Scientist: What is the target?

Colleague: It is a PD-(D/E)XK nuclease domain-containing protein from Myxococcota, possibly just one domain of it. The site spans helices, strands and loops.

Scientist: Here is the target sequence: MSGHDYRDSIAAYVLTNFGAHGLLVYKEVPLGTTIIGKRRRIDVLVRSKASGQALGIECKYQSTSGTTDEKIPYALQDLEAMWIPGCLAYAGSGWSTGVLHTLEGSRLAVRCEPDAKLARTKATEELDHVIASVFGLWDLVLPERCLVKPDGQQLTLPGSPLARAKPTKPASSKKTTG

And here is the starting design, a 76-residue minibinder: MREEYKESLKLNKHFDKETAEILEAGYEYYKNASPEERERKIKAMQELIYFAENSDDPEDKKDLKEYKLALKIMEE

In silico complex, binder last:
Amino acid sequence: MSGHDYRDSIAAYVLTNFGAHGLLVYKEVPLGTTIIGKRRRIDVLVRSKASGQALGIECKYQSTSGTTDEKIPYALQDLEAMWIPGCLAYAGSGWSTGVLHTLEGSRLAVRCEPDAKLARTKATEELDHVIASVFGLWDLVLPERCLVKPDGQQLTLPGSPLARAKPTKPASSKKTTG
Amino acid sequence: MREEYKESLKLNKHFDKETAEILEAGYEYYKNASPEERERKIKAMQELIYFAENSDDPEDKKDLKEYKLALKIMEE
């Protein structure tokens, strides 16, 4: 899988799962204007028709060790400096241990590996949560069975903090590689 | 402040209406962000400027003017 193939899979994944819910998906958007000071292309841009809000997604794939590792700290800093929300979607097995720790510790990075069917799976869950957070689409992402009902049901939750609406916190214990 | 932003848009011949709308929405997002998020973004921009100023690569310096304009807008 090339880096272009990975970017295309991320764009297709978002369009397939969220496009009917008011989101437009663009690839290779040139935001190289005076505002962010760069002729940079954002790999994938997601935009709400209703609000105009946008999310920029950089896509990094590395199946074997290579030079992409060295660019990750700069890429995360670049995403943080943007005026729109940004995230870095990454996949592949070629990341060095140090870079992987940086990715796993960053609030801006999510591991995401769509399958050929583009179905929502555990491998895409972190990206789903970023999209839900930015665009207010939690109803598409959160399971109905975890909803606490106001009709007087007793809460019997032996270690189920997930239903309390802080599961996806960006930099939290995302995802150990594995 | 917004006048400097609008003047910048006029100078960029690659800038279309849709991109301008995206960046205006980004400015509104930035202005409404928490103080902590704004400070992280300011610091990230300062570090990008520092890198560009100290690089030997002309490609790294192409954006320096725009980074400095963005930082000025962000600090208002």
């Amino acid at each position: 899988m090339s880096g272009h193939d990975y970017r295309d899979s991320i764009a297709a994944y978002v369009l397939t799962n969220f496009g009917a819910h008011g989101l437009l998906v663009y690839k290779e958007v040139p935001l190289g204007t005076t505002i962010i000071g760069k002729r940079r292309r954002i790999d994938v841009l997601v935009r709400s028709k209703a609000s105009g809000q946008a999310l920029g997604i950089e896509c990094k794939y590395q199946s074997t060790s290579g030079t992409t590792d060295e660019k990750i700290p700069y890429a995360l800093q670049d995403l943080e400096a943007m005026w729109i929300p940004g995230c870095l979607a990454y996949a592949g097995s070629g990341w060095s241990t140090g870079v992987l720790h940086t990715l796993e510790g960053s609030r801006l990075a999510v591991r995401c590996e769509p399958d050929a069917k583009l179905a929502r799976t555990k491998a895409t869950e972190e990206l789903d949560h970023v999209i839900a957070s930015v665009f207010g689409l939690w109803d598409l992402v959160l399971p109905e069975r975890c909803l606490v009902k106001p009709d007087g049901q007793q809460l019997t939750l032996p270690g189920s903090p997930l239903a309390r609406a802080k599961p996806t916190k960006p930099a939290s214990s995302k995802k150990t590689t594995g | 402040m917004r006048e400097e932003y609008k003047e910048s848009l006029k100078l960029n011949k690659h800038f279309d209406k849709e991109t301008a709308e995206i960046l205006e929405a980004g400015y509104e997002y930035y202005k409404n962000a928490s103080p902590e998020e704004r400070e992280r973004k300011i610091k990230a921009m300062q570090e990008l400027i520092y890198f560009a100023e100290n690089s030997d690569d002309p490609e790294d310096k192409k954006d320096l003017k725009e980074y400095k304009l963005a930082l000025k807008i962000m600090e208002e």

How do they meet?

Colleague: The structures and binding outcomes are all computer predictions, with nothing measured. Binder helix 2 runs past the target's Y26, R47, W83 and P85, while helix 3 lies along its Y74 to M82 stretch. Helix 4 reaches target W83 and the loop around I35 to R39.

Scientist: What does the binder swap K41R do?

Colleague: Predicted binding is far weaker. K41, in helix 3, hydrogen-bonds to the backbone of target E80 and M82, whereas the mutant has no reliable docking position. Arginine keeps the charge, so perhaps its longer reach and broad tip fit those backbone oxygens poorly.

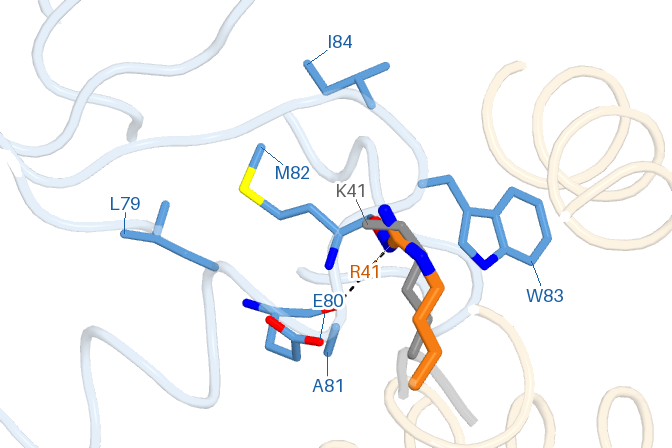
K41R near target E80, M82 and W83, with the old side chain gray, the new one orange and target residues blue. In every panel, a dashed line is a polar contact in that particular model; the text goes by what most predictions agree on, which may be fewer bonds.

Scientist: And R40D together with E66N?

Colleague: That mutant is far inferior by the score, and its placement is uncertain. Binder R40, in helix 3, forms a salt bridge with target E80, though it also sits near the positive R107. E66, in helix 4, only grazes target T33 and I35. An aspartate facing E80 could be repelled, but the two swaps cannot be judged separately.

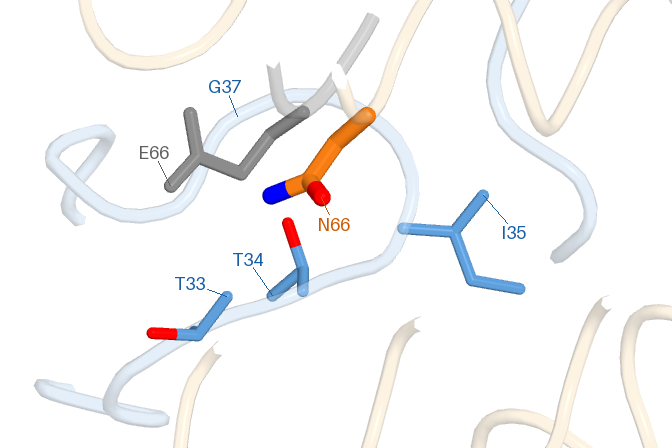
E66N beside target T33, T34 and I35.

Scientist: What about R2Y, in helix 1?

Colleague: The modelled interaction gets stronger, making this the current lead. Arginine has no lasting target contact, whereas tyrosine rests against target W83, plausibly covering more of that large aromatic ring. Binder D63 also gains a contact with target T33.

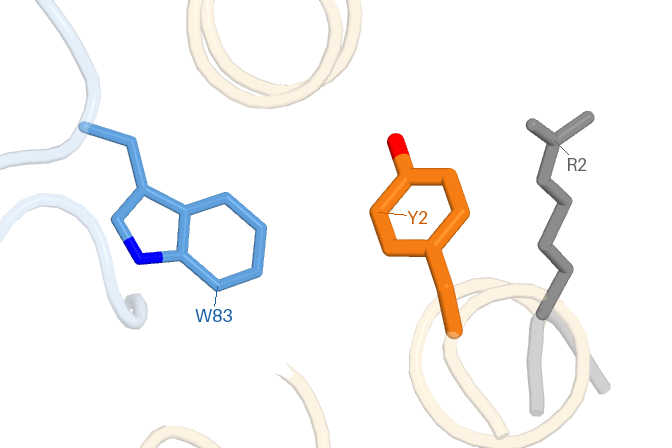
R2Y next to target W83.

Scientist: How does Y30H fare?

Colleague: It is computed to be unfavorable. Y30, in helix 2, also lies against target W83, but histidine hardly reaches it, and binder D63 loses target T33. The smaller, more polar ring probably makes a poorer cover for the tryptophan.

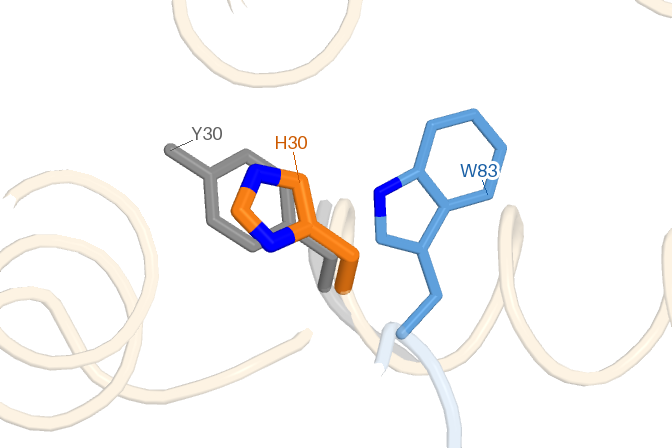
Y30H next to target W83.

Scientist: Suppose K41T is combined with E66R?

Colleague: The mutant is much less likely to bind, by the model, with no dependable pose. In the current lead, K41 bonds to the target backbone at E80 and M82, and E66 hydrogen-bonds to target T33. Threonine is probably too short to replace lysine, and E66R reverses a charge, so either could contribute.

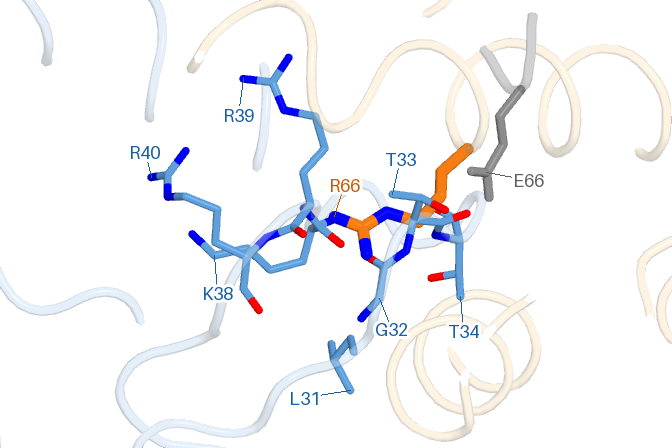
E66R laid onto the earlier design's pose, near target T33, K38 and R39.

Scientist: What happens with F15V?

Colleague: Predicted binding is about the same, so the swap is not kept. Position 15 sits in a binder loop, and neither side chain makes a consistent target contact. The aromatic ring seems dispensable.

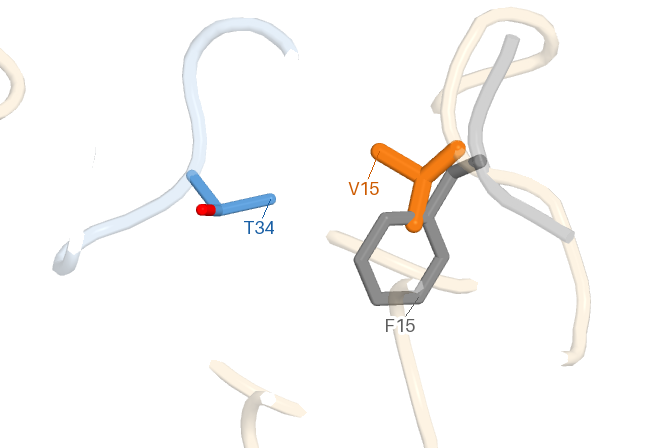
F15V near target T34.

Scientist: And E24K, in helix 2?

Colleague: It is level with the current lead by the score, and is left behind. Neither glutamate nor lysine engages the target, which may be why the charge matters little. Elsewhere, binder L9 picks up target T33 while binder D63 lets it go.

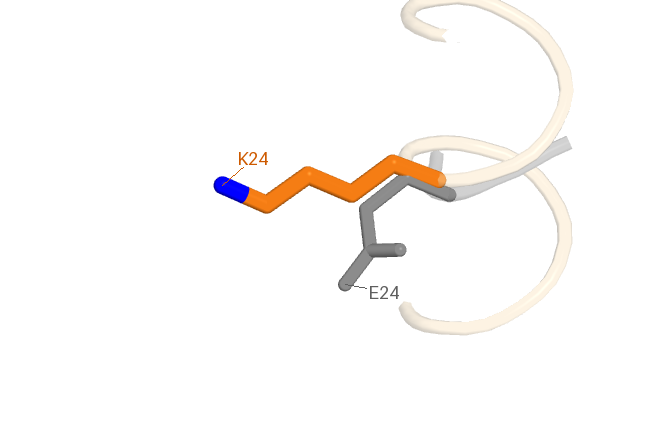
E24K, with no target residue close enough to be drawn.

Scientist: What does K41V give?

Colleague: The modelled interaction gets much weaker, and no trustworthy complex emerges. Valine's side chain cannot donate the hydrogen bonds that lysine makes to target E80 and M82. Together with the arginine and threonine mutants, this suggests the spot needs both lysine's length and its compact charged tip.

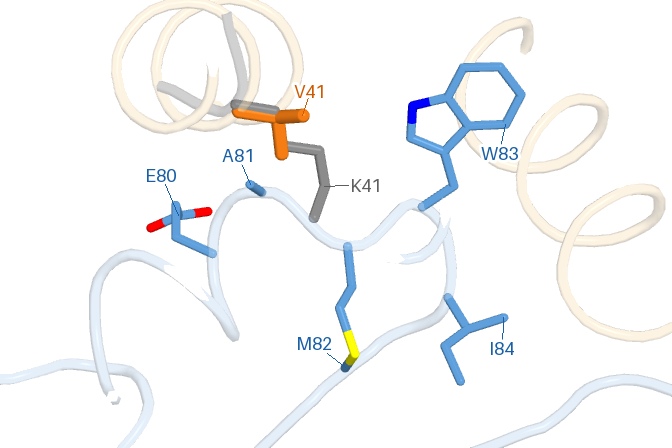
K41V laid onto the earlier design's pose, near target E80, M82 and W83.

Scientist: How about M45W, in helix 3?

Colleague: It is computed to be highly unfavorable. Methionine only brushes target A81, while tryptophan presses against it and hydrogen-bonds to its backbone. However, binder D63 and E66 both lose target T33, and D63 loses its salt bridge with target R39. The bulky ring may displace helix 4 from that loop, costing more than the local gain is worth.

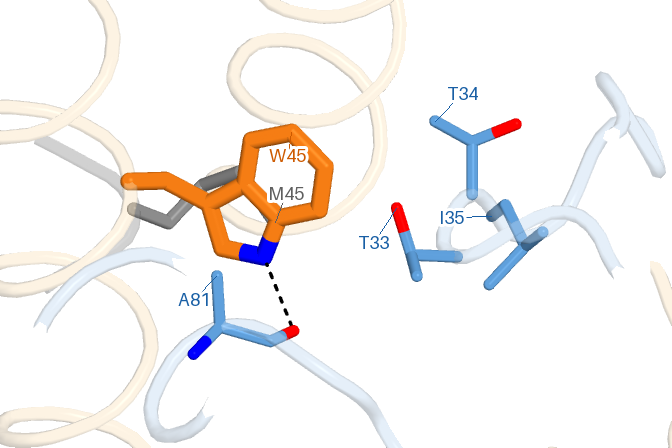
M45W among target A81, T33, T34 and I35.

Scientist: What comes of T19S?

Colleague: This mutant is superior by the score and becomes the current lead, with Y2 retained. In helix 2, threonine skims target P30 and L31, whereas serine skims I35. Dropping a methyl group might ease the fit against this loop, but such faint contacts do not really explain the gain.

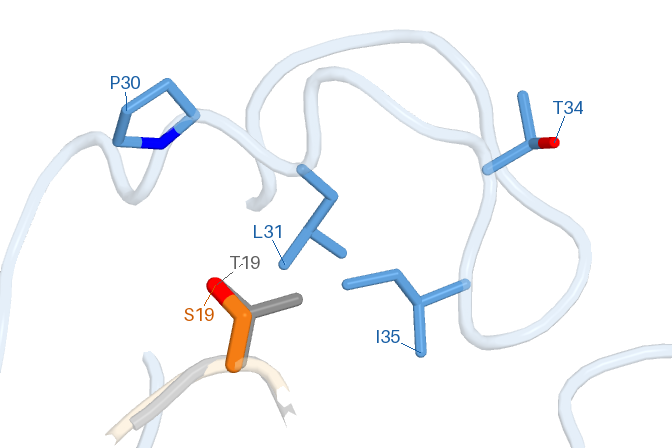
T19S near target P30, L31 and I35.

Scientist: And A25Q, further along that helix?

Colleague: The modelled interaction is essentially unchanged, so alanine stays. Glutamine makes fuller contact with target G52, and binder Y5 gains a hydrogen bond to target T33, but binder L23 loses target I35. Those shifts may cancel.

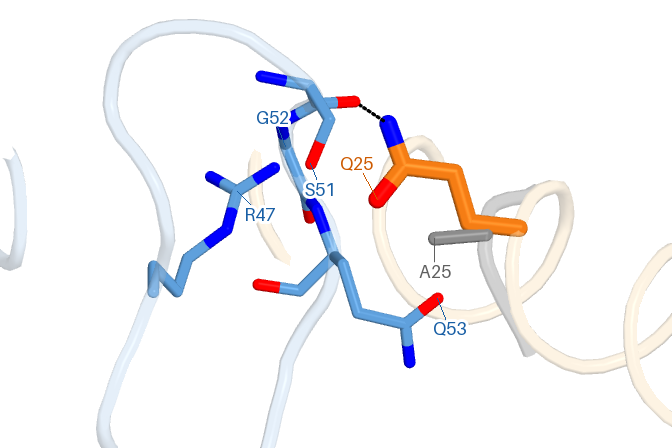
A25Q near target R47, S51 and G52.

Scientist: What is the effect of A70I, in helix 4?

Colleague: The mutant is about as likely to bind, by the model, and is not kept. Alanine just reaches target W83, while isoleucine sits against both W83 and T33. Binder K62 also comes close to target R39, and those like charges might offset the added packing.

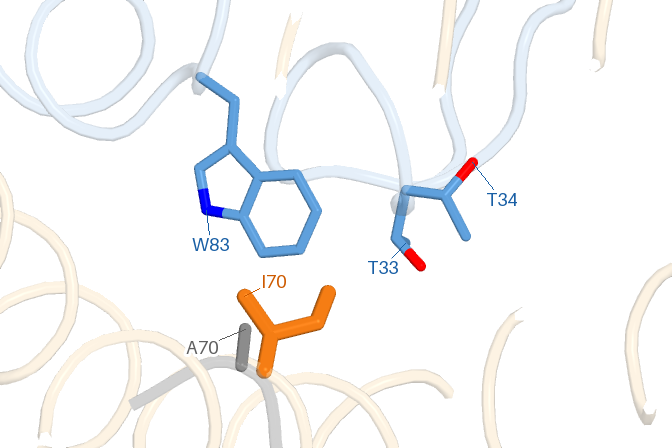
A70I beside target T33, T34 and W83.

Scientist: And D63K?

Colleague: It is computed to be neutral, so aspartate stays. In the current lead, this helix 4 residue has no persistent target contact, while lysine lies along target R39. The contacts of D63 vary between designs, which suggests it is no essential anchor.

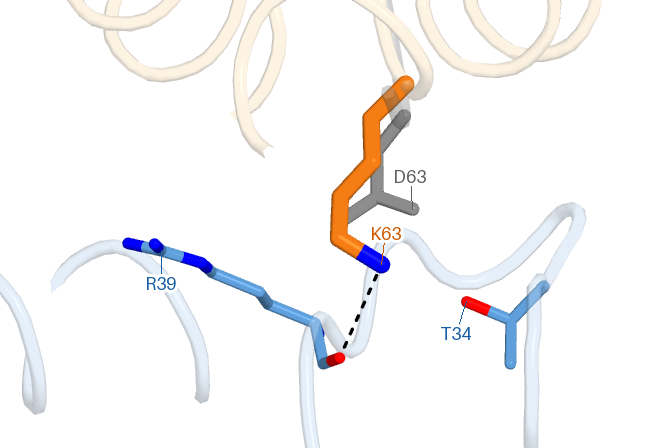
D63K near target T34 and R39.

Scientist: What about G26I with E59S?

Colleague: Predicted binding is much weaker, and the model cannot settle on a placement. Binder G26, in helix 2, lightly touches target W83 and I84, while E59, in helix 4, has no regular contact. A branched side chain may crowd the space that glycine leaves open, though neither swap appears alone to confirm that.

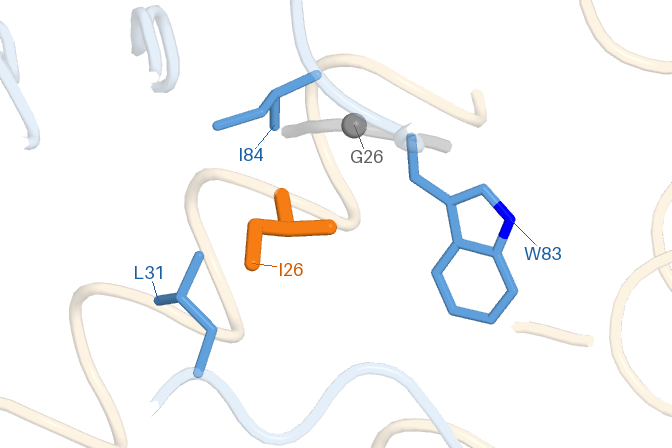
G26I near target L31, W83 and I84.

Scientist: How does K65E compare?

Colleague: It roughly ties by the score and is not adopted. Neither side chain at this helix 4 position holds onto the target, so the charge reversal probably has little to act on.

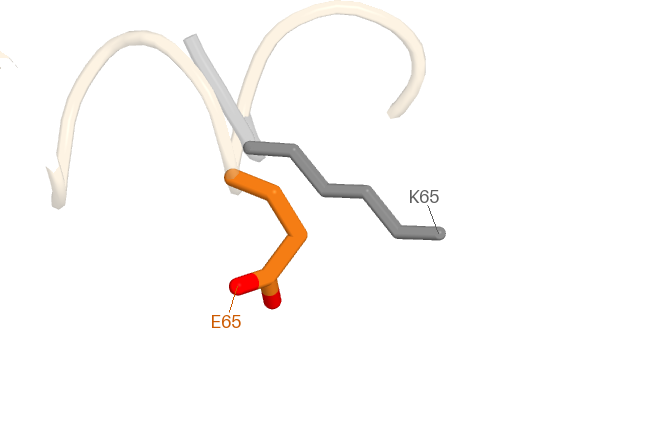
K65E, with no target residue close enough to be drawn.

Scientist: What happens when F15I comes with E47W?

Colleague: The mutant is more likely to bind, by the model, and both swaps join the current lead. Loop residue 15 goes from no stable contact to grazing target T34. In helix 3, glutamate meets only target Q77, whereas tryptophan spans Q77 and Y74. That broader aromatic contact is a plausible cause, but a contribution from I15 cannot be excluded.

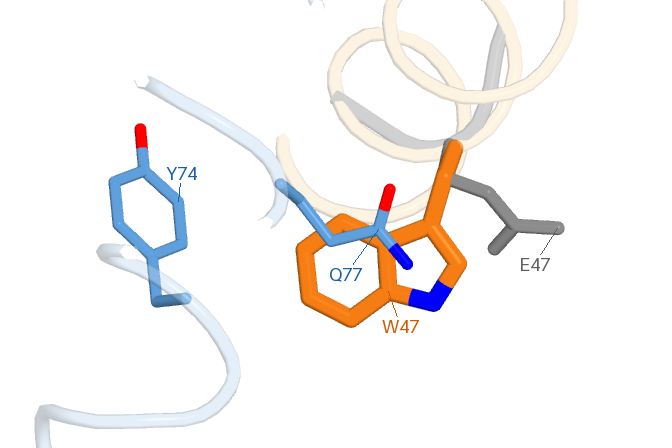
E47W beside target Y74 and Q77.

Scientist: And W47L?

Colleague: Predicted binding is weaker, so tryptophan stays. Leucine keeps target Q77 but loses Y74, and a new contact between binder I22 and target L45 does not make up the difference. Hydrophobic character alone seems insufficient here, and the reach of the large ring probably matters.

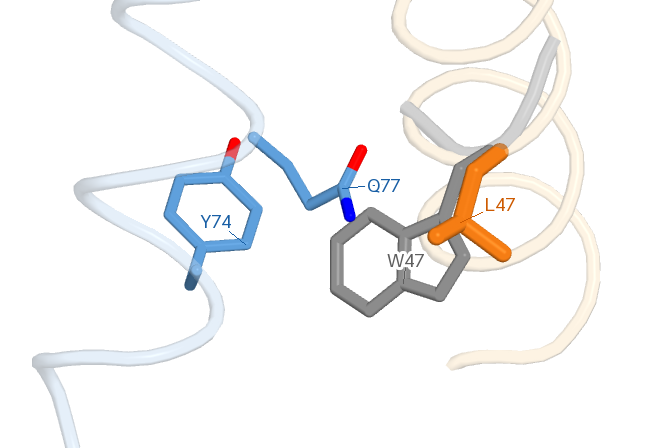
W47L beside target Y74 and Q77.

Scientist: Which design comes out best overall?

Colleague: The one carrying R2Y, F15I, T19S and E47W. Its predicted binding is far stronger than the starting design's, and its interface is modelled with confidence. Its sequence is: MYEEYKESLKLNKHIDKESAEILEAGYEYYKNASPEERERKIKAMQWLIYFAENSDDPEDKKDLKEYKLALKIMEE

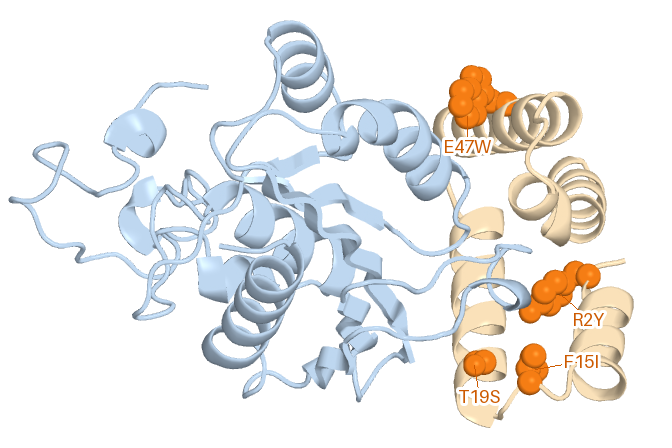
The final complex, with the target pale blue, the binder pale orange and side chains that differ from the start as orange spheres.

Scientist: So what does this target want from a binder?

Colleague: The predictions favor aromatic and hydrophobic cover in two places. Target W83 is surrounded by binder Y2, L23, Y27, Y30, I73 and M74, with tyrosine preferred to arginine at 2 and to histidine at 30. Target Y74 meets binder W47, L48 and F51, with tryptophan preferred to leucine at 47.

They also favor lysine specifically at binder position 41, bonding to the backbone of target E80 and M82. The best design keeps binder R40 paired with target E80, and binder E18 and E21 paired with target R47, though none of these is varied alone. Serine is preferred to threonine at binder position 19, for unclear reasons.

On the binder, the predictions argue against replacing K41 or putting tryptophan at 45. Less certainly, since these swaps come in pairs, they disfavor an acid at 40 and bulk at 26. Charge reversals at 24, 63 and 65 make little predicted difference, and extra contact at 25 or 70 brings no computed gain.